The target was a DapH/DapD/GlmU-related protein from Micromonospora.

Target sequence: MFGSEPWLITLGDNVFITAGVQFLTHDGGTLILRRDHPDLEWTAPISIGDDVYIGVRSIIMPGVRIGDRCIIGAGSVVTRDIPDGSVAAGVPARVLRSTDEYLATMKAKSLGCGHLPAQEKAAVIREIYGVSGQRDHQTVPATPRGGNGTRRPAAPAEPTA

Starting minibinder sequence: MAKLLRMDLGDNLFFIYVFKVLPGPTGEPGDVILRIIKSVQVKTKKEMDAASEKLIKKYGVDLVIESEDDLIEFLKNQ

Structure prediction before any mutation:
């Protein structure tokens, strides 16, 4: 998670780190050049502001600053600073829109149940999409939620292991 | 509910994180979100112990984890 130099990583408050996120504080590419340049090194701090969400399996490169109120899309490679209030994604990551624009889009799409406890929320979502209990997930071809910001009808349910 | 990670990083540098674990977006076992609620850096073990005590009371911490390796093991069991 924090790599070889965890003391170079600064996190603000209310930072959401999802599965497979990596903070890389050094550039290993210098290794192939050290025979002729034995002191070659690039290692730099990473800073993450307040109210930041870092999507699944994203990589944060050395020297990157992510500002406050930022959303990093899943599978992103962040090679440059991300200004405050930005939604960024991709390989390499690019700022796609402001967090305020993202909020406006999400308000229009909201199911209105994010405040509910998990079981109650699940019941509301099942009602909205007309789905019942447990389903067979053996042929889980469906992409999980959140791919393009559009919610899919429920995939066949499978007990979580 | 809230957990505390504290790390001795050497050279008189100590990091403390108050965190919660949330379900991950895929719903698969071990797919969790680590929500860092508060981050504190101090320069002595005495300061770390004092800051830890304050944070434990403030956030109702019910588990203290002392290393990144122990954190990773804890998260695998969630």

Binding was never measured; every structure and outcome described here was computationally predicted.

The first candidate introduced F15L, I33F and R35Y into the starting design, which served as the parent. Predicted binding was weaker. On binder strand 2, Phe15 had rested against target Trp7, a contact the smaller leucine lost. On strand 3, Phe33 kept target Thr18 but traded Phe16 for Ile17, while Tyr35 preserved the arginine's hydrogen bond to target Asn14 and its contact with Phe16. Hydrogen bonds to the target backbone at Ala19 and Met1 also disappeared. No single substitution could be blamed, and none was kept.

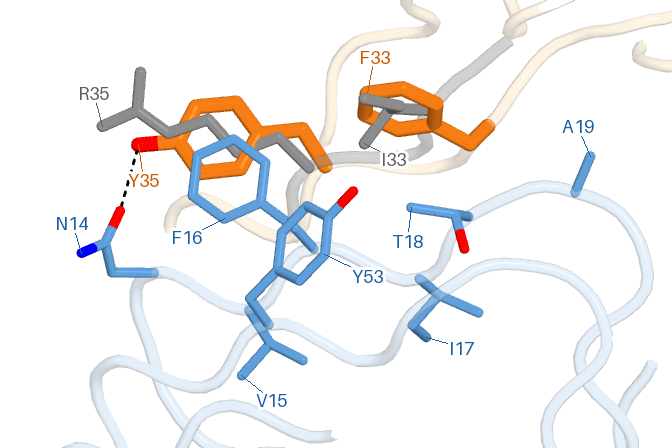
I33F and R35Y are shown with old side chains in gray, new ones in orange and target residues, including Asn14, Phe16 and Thr18, in blue. Only one of the repeated predictions is pictured each time, with dashes for its possible hydrogen bonds; some don't hold up in repeat predictions, and the text doesn't count them.

Combining I33F with E68L and L75F made predicted binding much weaker. In binder helix 2, Glu68 had hydrogen-bonded to the backbone of target Met1 and Phe2. A leucine side chain cannot form such bonds, and this one lay against target Pro6 instead. Binder Phe33 again missed target Phe16, and binder Phe75 found no consistent partner. Binder Leu13 and Phe15 also lost target Trp7, suggesting that the disturbance spread beyond the substituted positions.

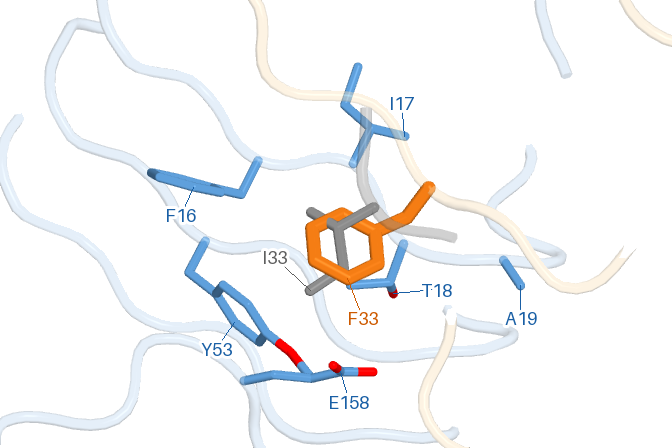
I33F is shown near target Phe16, Ile17, Thr18 and Tyr53.

R35Q alone was predicted to be neutral, so the parent stayed. Like arginine, glutamine hydrogen-bonded to target Asn14 and leaned on Phe16, which suggested that a positive charge was unnecessary here. The backbone hydrogen bond between binder Val32 and target Ala19 was lost without evident cost.

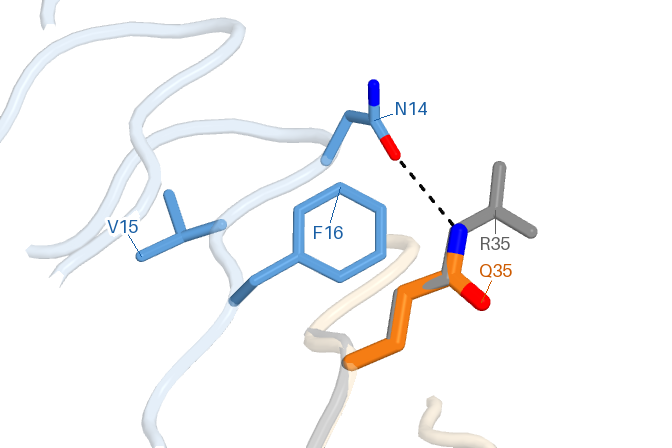
R35Q appears beside target Asn14, Val15 and Phe16.

The next candidate carried F15M, V32Y and L34R, a set predicted to be deleterious. Binder Met15 lost the contact with target Trp7. Binder Tyr32 and Arg34 retained their backbone hydrogen bonds to target Ala19 and Ile17, respectively, but the arginine packed only against target Met1, whereas leucine had also covered Ile17. Since the strand pairing survived, reduced hydrophobic packing was a plausible cause, although the substitutions were not separated.

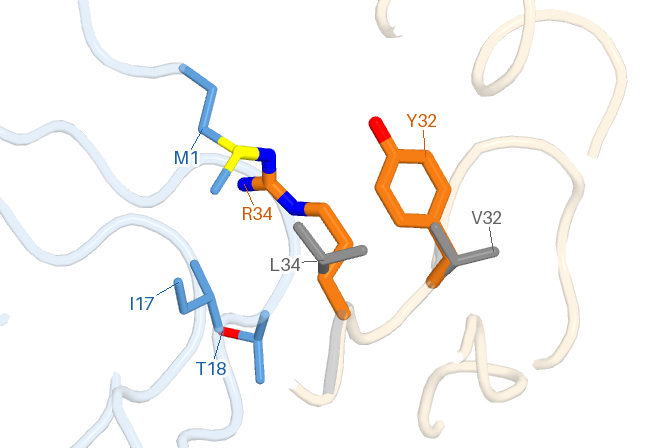
L34R and V32Y are drawn with target Met1, Ile17 and Thr18.

With the single substitution K38F, predicted binding became much weaker. Lys38, on binder strand 3, had formed a salt bridge with target Asp13. Phenylalanine only grazed that loop residue and offered its carboxylate neither a charge nor a hydrogen bond donor. New packing between binder Ile36 and target Ile17 did not compensate, pointing to the salt bridge as an important anchor.

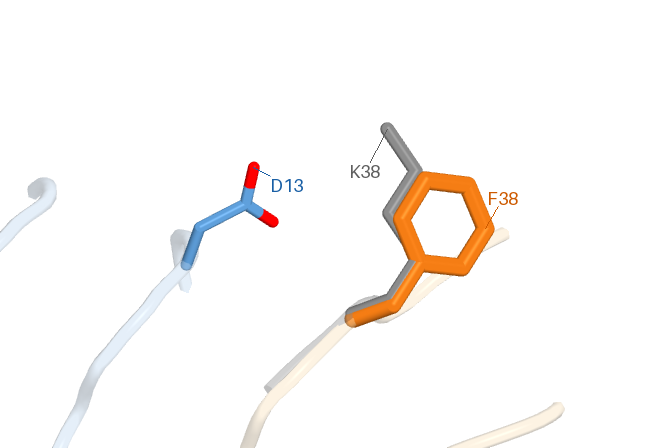
K38F is shown next to target Asp13.

P25Y, I33Q and I37K together gave weaker predicted binding. Binder positions 25, in a loop, and 37, on strand 3, made only glancing contact before and after. The clearer change was at position 33, where polar glutamine kept target Thr18 but lost Phe16. Binder Val32 also lost its bond to target Ala19, though that had been tolerated with R35Q. Poorer coverage of the target's aromatic ring was therefore a reasonable, unproven explanation.

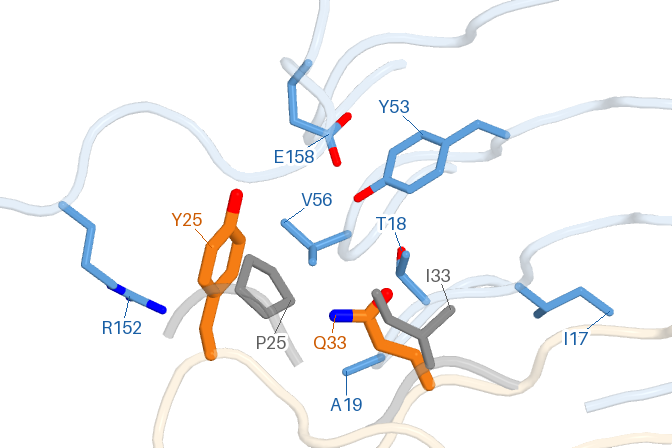
I33Q and P25Y appear with target residues including Thr18, Tyr53, Val56 and Glu158.

A candidate bearing Y17F, V32N and R35I was predicted to be strongly deleterious. On binder strand 2, Phe17 kept target Leu11 but lost Phe2. Binder Asn32 no longer paired with the backbone of target Ala19, and binder Ile35 touched target Phe16 but had no polar side-chain group to offer Asn14. Binder Leu22 also lost its contact with target Phe16. These scattered losses may have added up.

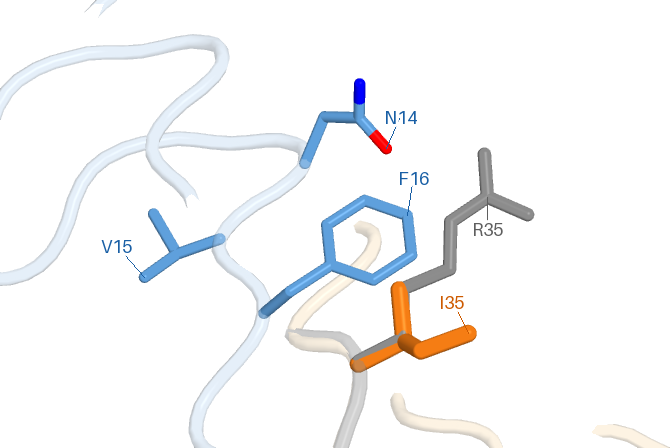
R35I is drawn alongside target Asn14, Val15 and Phe16.

I33V left predicted binding essentially unchanged and was not adopted. Valine is one carbon smaller than isoleucine but similarly branched and nonpolar, and it still reached target Phe16 and Thr18, a pattern neither phenylalanine nor glutamine had preserved. Binder Tyr17 lost contact with target Phe2 with no apparent penalty.

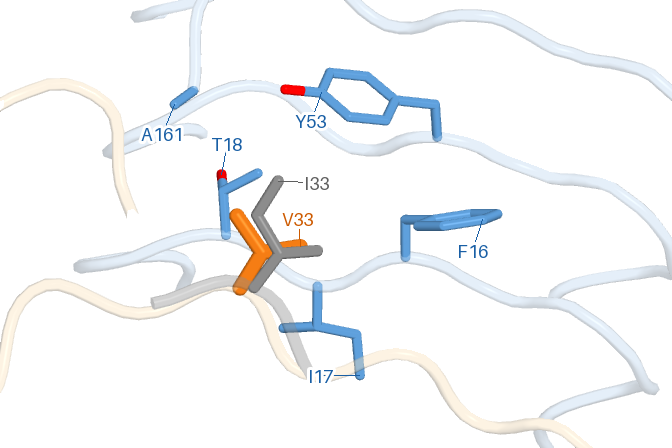
I33V is shown among target Phe16, Ile17, Thr18 and Tyr53.

The substitution Q41A was predicted to be neutral. Gln41, farther along binder strand 3, had only brushed target Ile9 and Thr10, and alanine made no lasting contact. The glutamine apparently contributed little, and the starting design remained the parent.

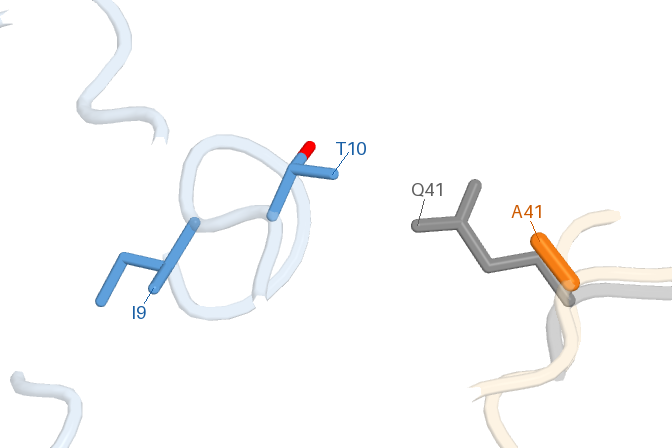
Q41A appears near target Ile9 and Thr10.

When L13W, R35K and K38N were combined, predicted binding was much weaker. Binder Trp13 met target Trp7, as leucine had. Binder Lys35 stayed against target Phe16 but lost the hydrogen bond to Asn14, so conserving charge did not conserve that interaction. The short, neutral Asn38 of the binder could not form the salt bridge to target Asp13. This loss was a likely contributor, given K38F, but was not isolated here.

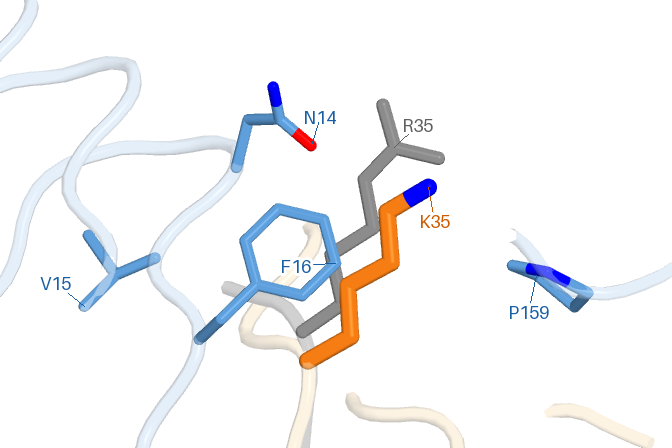
R35K is shown with target Asn14, Val15, Phe16 and Pro159.

Next came F15Y, and predicted binding was stronger. The ring on binder strand 2 still lay against target Trp7, while the added hydroxyl allowed hydrogen bonds to the backbone of target Trp7 and Ile9. The gain probably came from satisfying polar backbone groups without surrendering aromatic packing, and it arose even though binder Val32 lost its bond to target Ala19. This candidate became the parent.

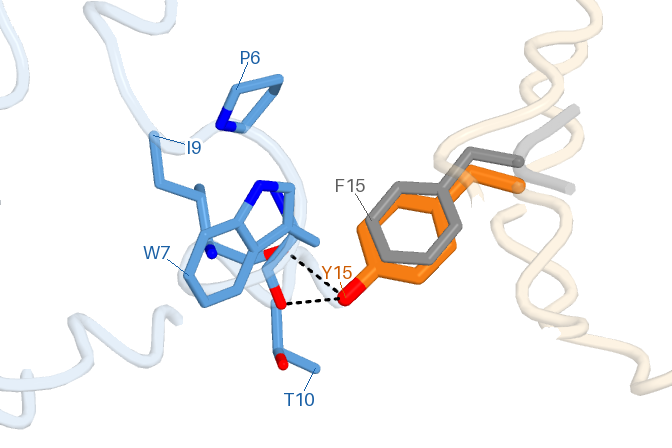
F15Y is drawn beside target Pro6, Trp7, Ile9 and Thr10.

Adding L9F to the new parent made no appreciable difference to predicted binding. On binder strand 1, phenylalanine covered the same helical target residues as leucine, Pro6 and Trp7. Other contacts shifted: binder Ile36 gained target Leu11, for example, while binder Tyr15 lost its hydrogen bond to target Ile9. The larger side chain offered no net advantage, and leucine was retained.

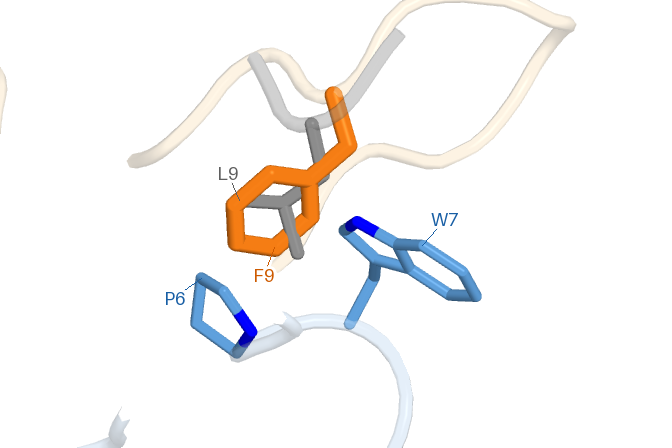
L9F appears with target Pro6 and Trp7.

L13W, R35Q and S39G were jointly predicted to be strongly deleterious. Ser39, on binder strand 3, had hydrogen-bonded to the backbone of target Leu11 and, through its own backbone, to target Asp13. Glycine kept neither interaction, perhaps because it lacks a hydroxyl and makes the chain more flexible. Binder Trp13 lost target Trp7 this time, whereas binder Gln35 preserved its position's contacts. Since R35Q alone had been neutral in the earlier parent, suspicion fell on the other two substitutions.

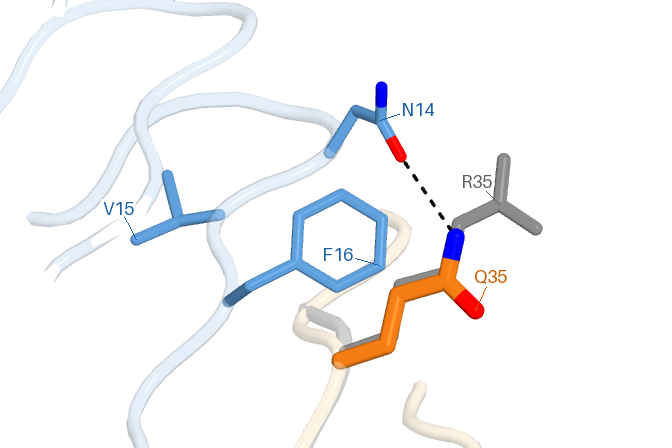
R35Q is drawn near target Asn14, Val15 and Phe16.

Predicted binding held level with L34I. Isoleucine maintained both the packing against target Met1 and the backbone pairing with Ile17, as might be expected from an isomer of leucine. Binder Val32 regained its hydrogen bond to target Ala19 without a clear benefit, and the parent was unchanged.

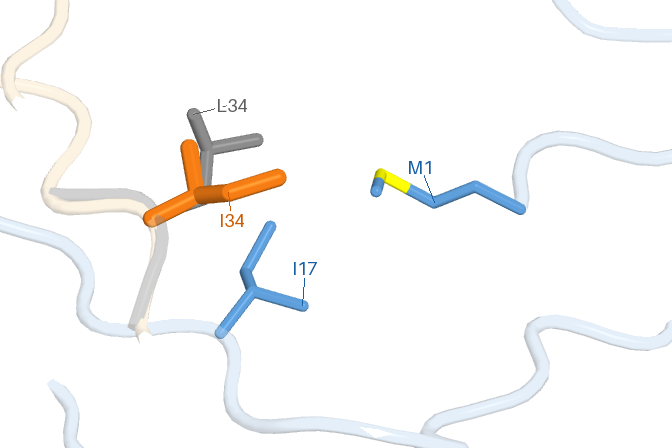
L34I is shown beside target Met1 and Ile17.

The I36F candidate was predicted to bind about as well as the parent. Its backbone on strand 3 still paired with target Asn14 and Val15, while the side chain exchanged packing on Val15 for target Met1, Phe2, Leu11 and Ile17. Losses elsewhere, including the bond from binder Tyr15 to target Ile9 and the packing of binder Lys38 against target Asp13, may have offset this wider reach. The substitution was not carried forward.

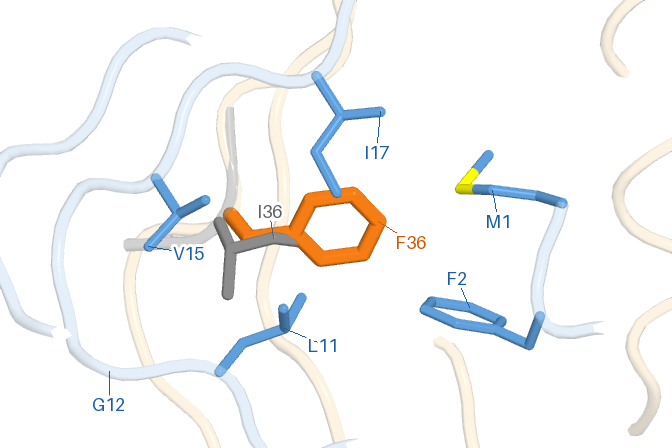
I36F appears among target Met1, Phe2, Leu11, Val15 and Ile17.

E68V was predicted to be deleterious. Valine on binder helix 2 touched target Phe2 and Pro6 but could not reproduce glutamate's hydrogen bonds to the backbone of target Met1 and Phe2. Binder Tyr15 also lost its bond to target Ile9, and extra packing along binder strand 3 did not make up the difference. This single substitution suggested that the target's amino terminus preferred a hydrogen bond acceptor, consistent with the earlier candidate containing E68L.

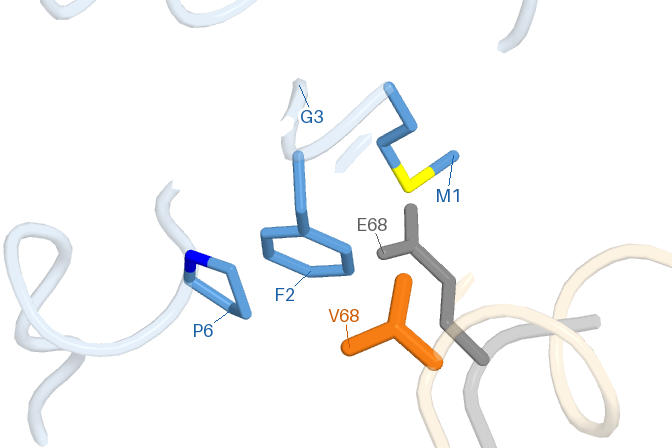
E68V is drawn with target Met1, Phe2, Gly3 and Pro6.

For L5M, S39I and E68R together, predicted binding was much weaker. The binder could not be placed reliably on the target, so no new contacts were available to explain the result. In the parent, binder Leu5 had only skimmed target Phe2, whereas binder Ser39 and Glu68 had both made hydrogen bonds. Removing the serine hydroxyl and reversing the glutamate's charge were plausible causes on chemical grounds.

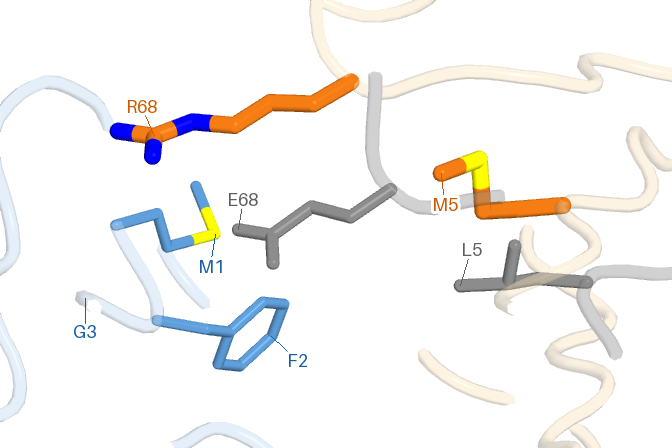
E68R and L5M are shown with target Met1, Phe2 and Gly3.

Another candidate combined Y15K, G30D and V32F, and this set was predicted to be beneficial. Binder Lys15 gave up tyrosine's interactions with target Trp7 but kept a hydrogen bond to the backbone of Ile9. Asp30, in a binder loop, made only marginal contact with target Ala19. On strand 3, where valine had been loosely engaged, binder Phe32 packed against target Met1 and Ala19 and restored the backbone bond to Ala19. Binder Leu34 also regained its packing on target Ile17. Better packing at this end of the strand may have driven the gain, but no substitution was tested separately. All three were kept.

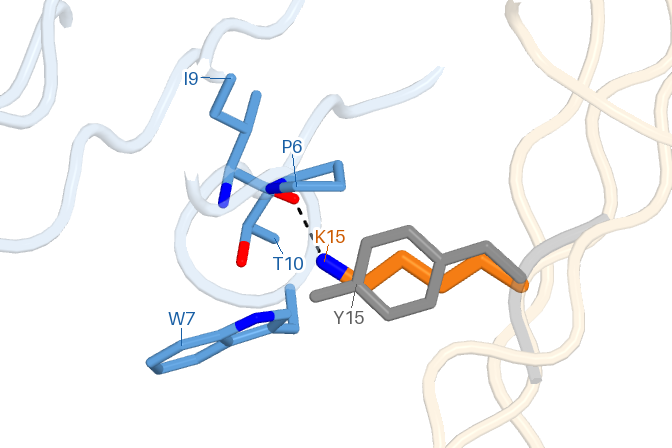
Y15K appears alongside target Pro6, Trp7, Ile9 and Thr10.

That candidate was the best overall. It differed from the starting design by F15K, G30D and V32F, had stronger predicted binding, and its interface was modelled with confidence.

Final minibinder sequence: MAKLLRMDLGDNLFKIYVFKVLPGPTGEPDDFILRIIKSVQVKTKKEMDAASEKLIKKYGVDLVIESEDDLIEFLKNQ

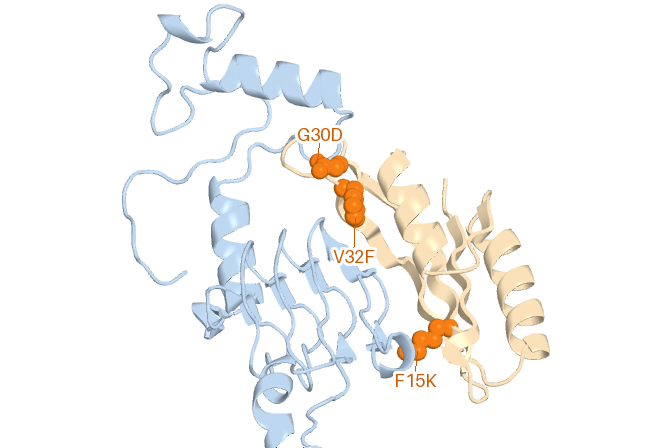
The whole final complex is shown with the target in pale blue, the binder in pale orange and side chains that differ from the start as orange spheres.

Overall, the predictions favored a binder whose strand 3 paired, through the backbone at positions 32, 34, 36 and 37, with the target segment from Asn14 to Ala19. Nonpolar side chains suited much of this strand: phenylalanine at 32 in the best design, isoleucine or valine at 33, leucine or isoleucine at 34, and isoleucine or phenylalanine at 36. Around it, binder Leu9 and Leu13 covered target Trp7, binder Tyr17 met target Phe2 and Leu11, and binder Leu22 lay on target Phe16.

The favored polar groups on the binder were lysine at 38 for target Asp13, glutamate at 68 for the backbone of target Met1 and Phe2, and a donor at 15 that reached the target backbone around Ile9, either tyrosine or, alongside Asp30 and Phe32, lysine. Less directly, the predictions supported serine at 39 for target Leu11 and Asp13, and arginine or glutamine at 35 for target Asn14 and Phe16.

The changes to avoid were, most clearly, hydrophobic replacements of binder Lys38 or Glu68, along with combinations that stripped the hydrogen bonds at 35 or 39 or drew position 33 away from target Phe16. Extra bulk at 9 or 36 brought no predicted gain; the predictions favored added packing or hydrogen bonding that left the polar anchors intact.